Side-chain replacements in a minibinder for Pleckstrin homology-like domain family A member 2

The target is Pleckstrin homology-like domain family A member 2 from Xenopus tropicalis.

Target sequence: MSVCGGAPPPAILKEGDLEKRSDSFLQLWKKRRCVLTADGLHLYSDARKRGKAKVLRFDSLAKLECVEWKGERVYFTLVTLGGQEIDFRCRERSRWNAEITLALVGFQNRRAVRELRERKEHQARDNGERLRSWGP

Starting binder sequence: NDKFDSFEGREKYKEENREKVEKIIKKYPDKDSFLEFLKKEIKKKPPYLKEFGKEILKELENDPPSQPVSLNQKENILSNLFPIK

Computed backbone of the complex, before any changes:
């Protein structure tokens, strides 16, 4: 079964298991099969990726923060734009925190570059600067 | 500490990390000074953080010179380079 269904899926940047802290009062760590793409982090309830993924979209995330190293384990927190905090942990060698950060920074950077280009094009159009810039 | 995985305990560590990151951001407000800081800091890091740092620099230096590094991007990057002890 396709992860994205309908449209061609974004390229997979990383796939593997990542532990997420449960919302219950026991705050247990639960293993999730995760797929990282350029658009976000997809979390499945089991390793066979059955059912629908919960998607933490990069356009809905503010930051990855509070990286903590305890022996061979790494803890980190994803913060949504709505202020929700989601705690994860992984083994150091898995590099989940680094790879998620790289993808998120890349997403934020591409969005910022696109917005800047669109603003310049809009301003040039309104002010006639395009004719000046490329005029004969 | 990880054996006290309590919400309140981890919240204290989060605030300390946020303050550390914020201090660094204030010290290097423009793009060139921030990138220069990263280049110097990455040299001090163990191999796995050096690798991350090089990957980040490649991403940021590939942009137009006028493209700023956003507050969120700085926070994301610095949280990995300055982990909670």
């Amino acid at each position: 079964m396709s992860v994205c269904g309908g449209a061609p899926p974004p390229a997979i940047l990383k796939e593997g298991d990542l532990e997420k802290r449960s919302d219950s009062f026991l705050q247990l760590w639960k293993k999730r099969r995760c797929v990282l793409t350029a658009d976000g982090l997809h979390l499945y309830s089991d390793a066979r990726k059955r059912g629908k993924a919960k998607v933490l979209r990069f356009d809905s995330l503010a930051k990855l923060e509070c990286v903590e190293w305890k022996g061979e384990r790494v803890y980190f927190t994803l913060v949504t734009l709505g202020g929700q905090e989601i705690d994860f942990r992984c083994r150091e060698r898995s590099r989940w925190n680094a790879e998620i950060t790289l993808a998120l920074v890349g997403f934020q950077n591409r969005r910022a570059v696109r917005e800047l280009r669109e603003r310049k094009e809009h301003q040039a159009r309104d002010n006639g600067e395009r004719l000046r810039s490329w005029g004969p | 500490n990880d054996k006290f995985d309590s919400f309140e305990g981890r919240e204290k560590y989060k605030e300390e990390n946020r303050e550390k990151v914020e201090k660094i951001i204030k010290k290097y407000p423009d793009k060139d000074s921030f990138l220069e800081f990263l280049k110097k800091e990455i040299k001090k890091k163990p191999p796995y953080l050096k690798e991350f740092g090089k990957e980040i620099l490649k991403e940021l230096e590939n942009d137009p010179p006028s493209q700023p590094v956003s507050l969120n991007q700085k926070e994301n990057i610095l949280s990995n380079l300055f982990p909670i002890k």

Every structure here is a computed model of the binder with its target, so the outcomes are predictions rather than measurements.

What does N to D at binder position 1 do?

Prediction: The replacement is neutral, so the template, meaning the best design so far, remains the starting sequence. At the tip of the binder's opening loop, N1 has no stable partner, while D1 hydrogen bonds through its backbone to target K70, with no apparent advantage.

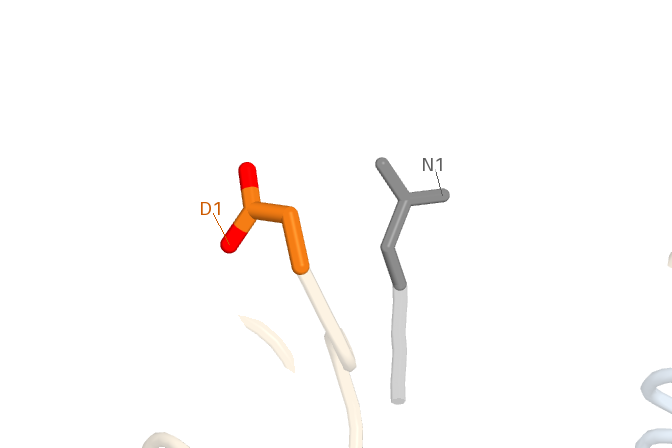
N to D at position 1, with the old binder overlaid on the new pose, the old side chain gray and the new one orange; target residues, blue in close-ups, are too distant to appear. Each close-up shows one of several predicted models, with close polar atoms joined by dashes; the text follows the consensus of the predictions, so the two can differ.

How does F to D at position 7, in the binder's first helix, fare?

Prediction: This step is neutral. F7 only grazes target R21 and Q27, whereas D7 forms a salt bridge with R21. Binder K14 and N17 lose their packing against target C66, which may offset the new charge pair.

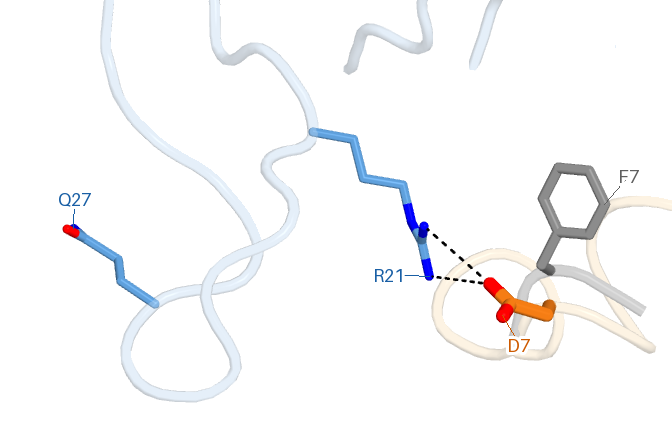
F to D at position 7, beside target R21 and Q27.

What about S to V at position 66, in a binder loop?

Prediction: The effect is neutral. S66 brushes target L116 and K120, and the more hydrophobic valine finds no lasting contact.

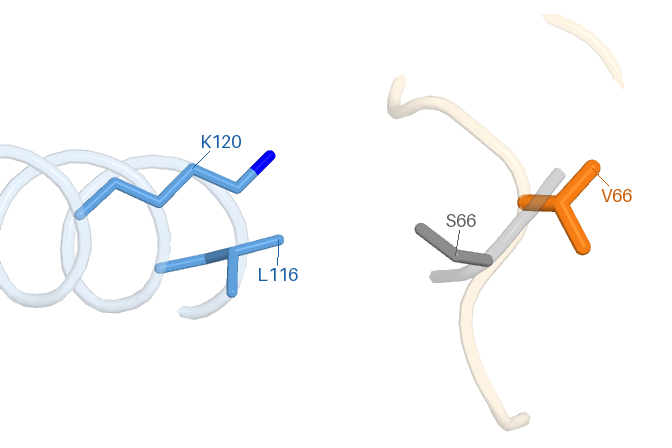
S to V at position 66, with target L116 and K120.

What happens with F to P at position 4 together with E to I at position 59?

Prediction: The pair is neutral and is not kept. In the opening loop, F4 has no consistent partner and P4 only skims target L26, Q27 and L28. In the third helix, position 59 shifts its contact from target G106 to N109.

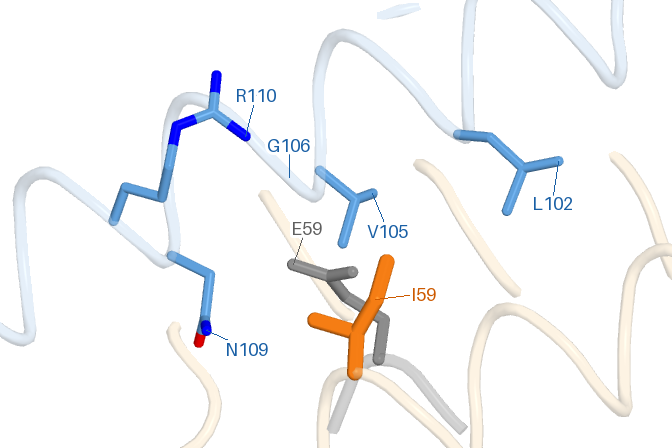
E to I at position 59, among target L102, V105, G106, N109 and R110.

Does N to Q at position 17, in the first helix, matter?

Prediction: It comes out neutral. Both amides rest against target C66 and hydrogen bond to its backbone, and the longer glutamine also reaches the backbone of V67. Meanwhile, binder R10 loses its links to target T77 and D87, possibly cancelling that gain.

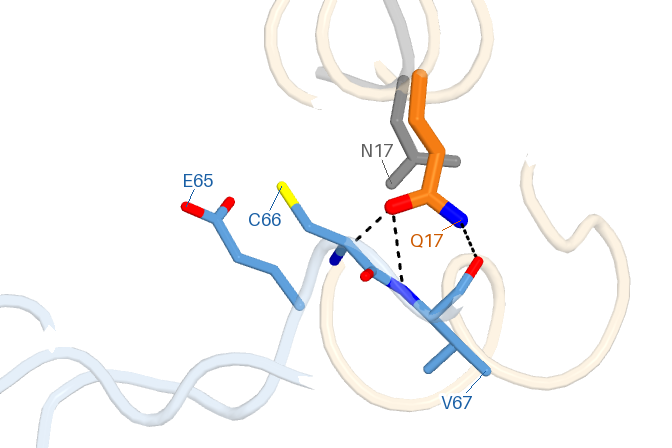
N to Q at position 17, alongside target E65, C66 and V67.

What does E to I at position 59 do alone?

Prediction: The replacement is beneficial and enters the template. E59 lies against target G106, while I59 meets N109, and binder F52 gains contact with target L102. A nonpolar side chain plausibly suits this partly hydrophobic helix face better than a carboxylate, even though binder E51 and E55 lose their salt bridges to target R95. Proline at position 4 appears to mask the benefit in the paired step, for reasons the contacts leave unclear.

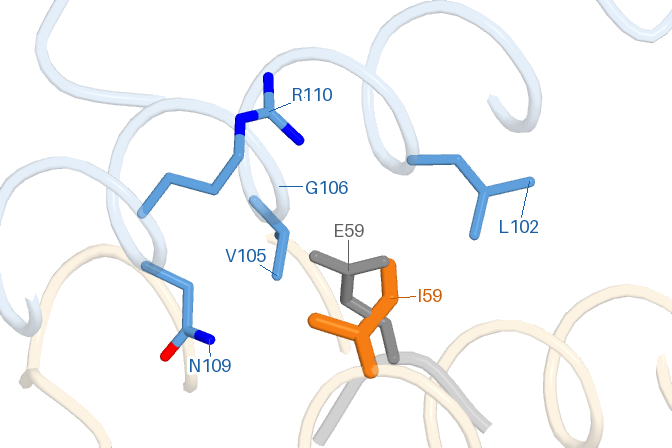
E to I at position 59, with target L102, V105, G106, N109 and R110.

How about N to W at position 72, in the fourth helix?

Prediction: This one is deleterious, and N72 stays. The asparagine hydrogen bonds to the backbone of target A62. Tryptophan leans on A62 and K63 but gives up that bond, suggesting that bulk is a poor substitute here. Farther away, binder R10 loses hydrogen bonds to target C66 and T77, which may contribute.

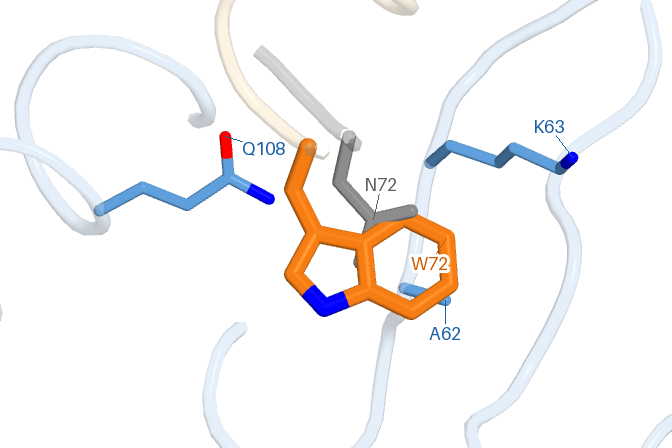
N to W at position 72, near target A62, K63 and Q108.

What follows from D to E at position 2?

Prediction: The result is neutral. Either acidic residue in this loop makes only glancing contact with target K70, so the extra length seems to offer little.

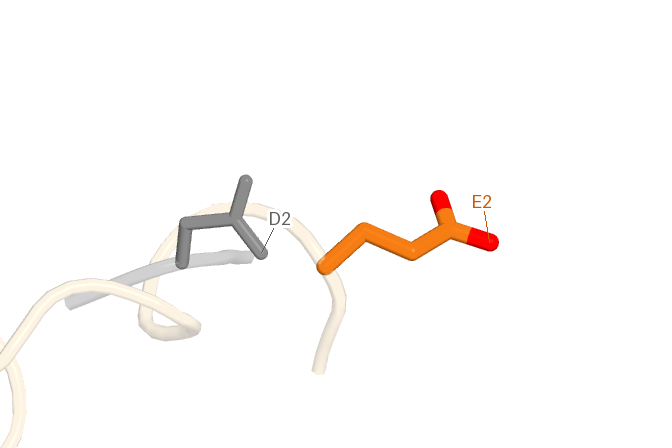
D to E at position 2, with the old binder overlaid on the new pose and no target residue near enough to draw.

What is the effect of N to Q at position 80, in the fourth helix?

Prediction: It is beneficial, and Q80 joins I59 in the template. N80 already hydrogen bonds to target N97 and T101. Glutamine keeps those bonds, adds another to the backbone of N97 and nestles against both residues. Its extra methylene probably lets the same amide chemistry fit the target helix more closely.

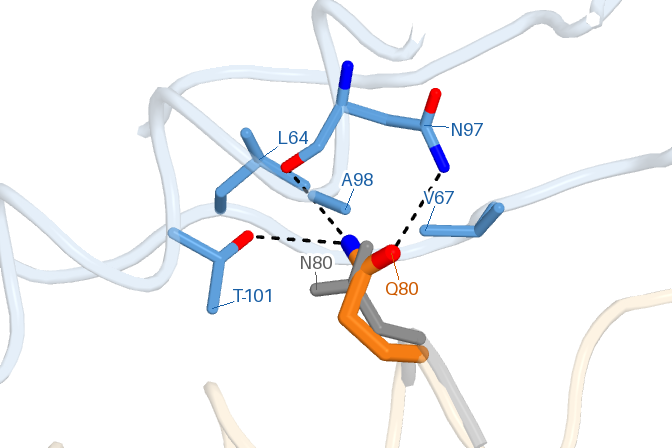
N to Q at position 80, among target L64, V67, N97, A98 and T101.

Does F to Y at position 4 make a difference?

Prediction: The step is neutral. In this template, F4 lies against target E68 and Y75. Tyrosine does too, adding contact with target V67 and a hydrogen bond from its own backbone to R21. The additions bring no clear gain in predicted binding.

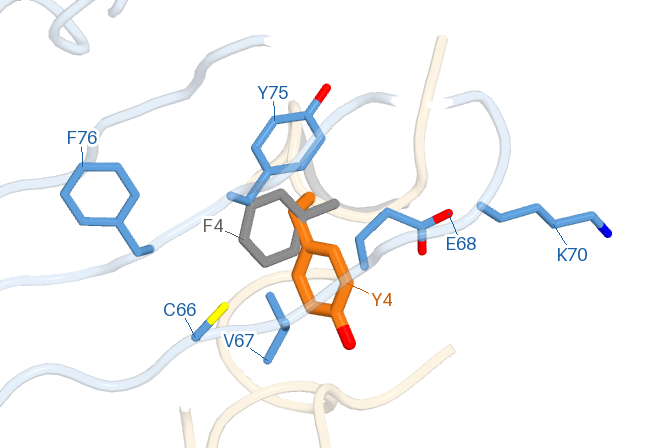
F to Y at position 4, with target residues including V67, E68 and Y75.

What comes of combining I to A at position 56 with Q to D at position 67?

Prediction: Together they are deleterious, and neither is retained. From the third helix, I56 covers target L102 and V105, while the small alanine scarcely reaches L102. In the following loop, Q67 rests on target A112 and V113, while aspartate only skirts A112, L116 and R119. Lost hydrophobic packing is a likely cause, though the cost cannot be assigned to either replacement alone.

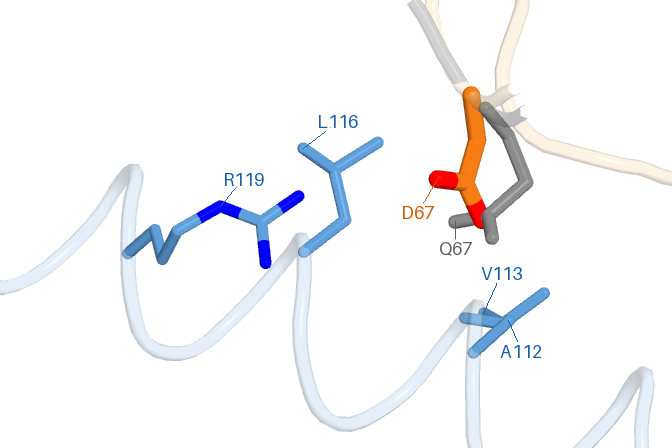
Q to D at position 67, near target A112, V113, L116 and R119.

And P to V at position 64, in that same loop?

Prediction: Valine is deleterious, so the template keeps proline. Both residues touch target V113, so that contact does not explain the result. Proline restricts the backbone and may hold the loop in a useful shape.

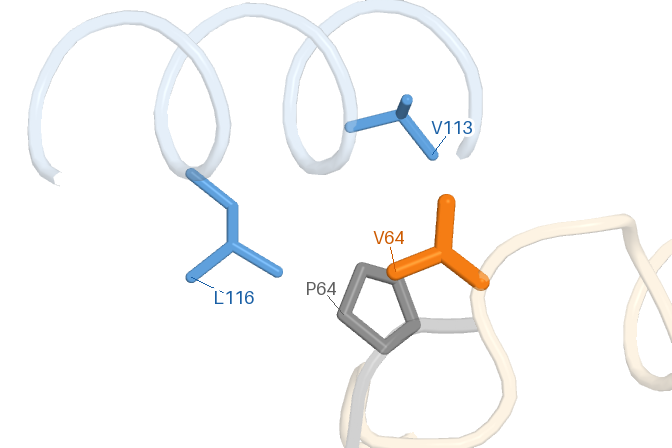
P to V at position 64, beside target V113 and L116.

How do Y to H at position 13 and N to S at position 76 perform together?

Prediction: The combination is beneficial, and both enter the template. In the first helix, Y13 has no persistent partner, whereas H13 sits against target E68 and hydrogen bonds to it. In the fourth helix, S76 preserves the hydrogen bond from N76 to the backbone of target L64, but sheds contacts with K63, V105 and Q108. The gain could reflect the new polar pairing, an easier fit for serine, or both, as neither is tested alone.

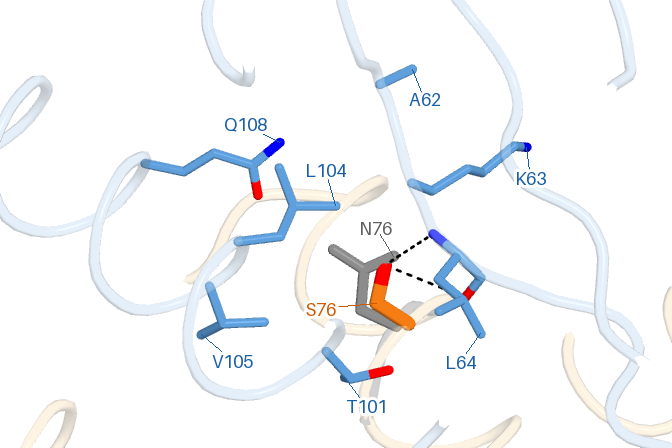
N to S at position 76, with target residues including K63, L64, V105 and Q108.

What if F to P at position 4 accompanies N to Q at position 17?

Prediction: The outcome is neutral. Position 4 goes from faint contact with target K70 to no stable contact, and Q17 again hydrogen bonds to the backbone of target C66 and V67. Binder D5 loses salt bridges to target K70 and R89, perhaps balancing the exchange.

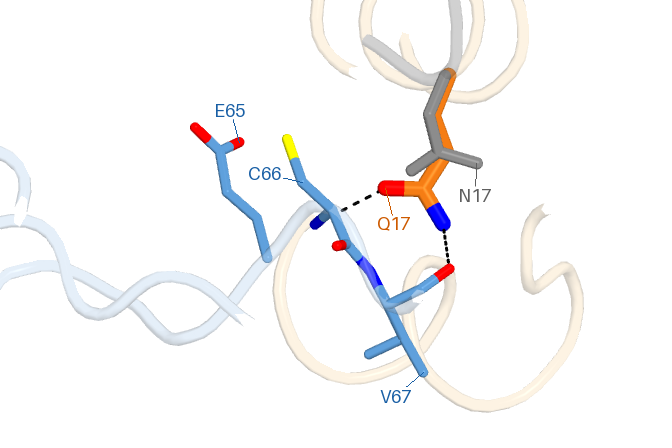
N to Q at position 17, next to target E65, C66 and V67.

Where does Y to I at position 48, in the third helix, lead?

Prediction: The replacement is neutral, and Y48 remains. Tyrosine presses against target W69 and R95, which isoleucine hardly reaches. Neighboring binder L49 picks up contact with W69 and may compensate.

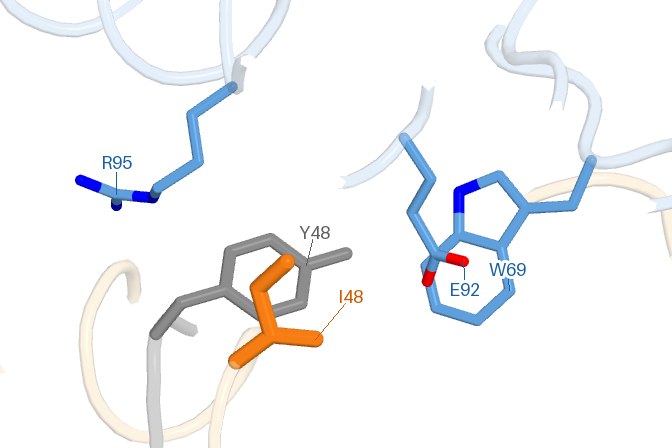
Y to I at position 48, with target W69, E92 and R95.

What does L to H at position 60, also in the third helix, do?

Prediction: Histidine is neutral, leaving the template unchanged. L60 lightly brushes target N109, and H60 is similarly marginal against V105 and N109, consistent with a small role at the interface.

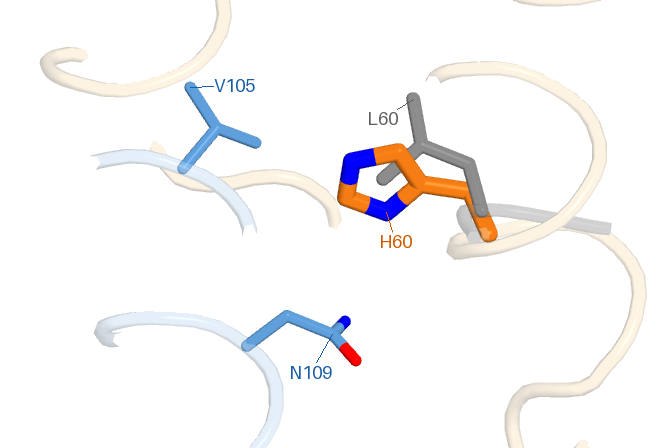
L to H at position 60, near target V105 and N109.

The best design overall carries Y to H at position 13, E to I at position 59, N to S at position 76 and N to Q at position 80. It is predicted to be far better than the start, and its interface is modeled with confidence.

Its sequence is: NDKFDSFEGREKHKEENREKVEKIIKKYPDKDSFLEFLKKEIKKKPPYLKEFGKEILKILENDPPSQPVSLNQKESILSQLFPIK

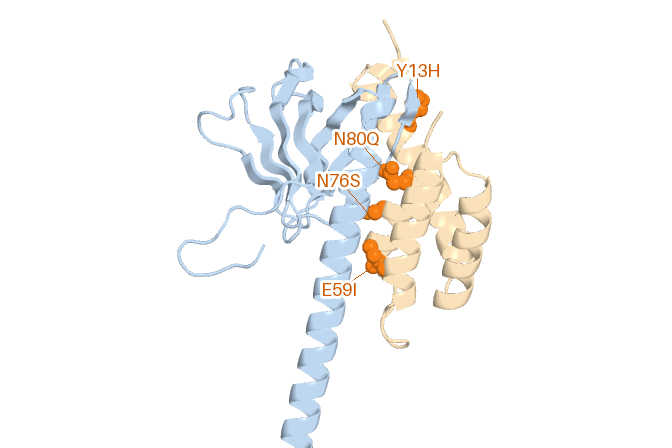
The whole final complex, with the target pale blue, the binder pale orange and the side chains that differ from the start as orange spheres.

So what does this target want? Along the target helix bearing L102, V105 and N109, the predictions favor substantial nonpolar side chains at binder positions 52, 56 and 59, followed by P64 and Q67 against target V113. From the binder's fourth helix, they favor polar groups of suitable reach: glutamine at 80 for target N97 and T101, asparagine at 72 beside A62, and a hydrogen bond from 76 to the backbone of L64. Serine at 76 is supported only together with histidine at 13.

Against the target's strands, the best model pairs binder R10, K14 and R18 with acidic target E65, E68, E85 and D87, while binder I84 makes backbone hydrogen bonds with target V67 and W69. No step tests those binder positions directly.

The predictions argue against tryptophan at 72, valine at 64, and alanine at 56 combined with aspartate at 67. They show little reward for extra contacts from the binder's opening loop, and favor a closer chemical fit where its helices already meet the target.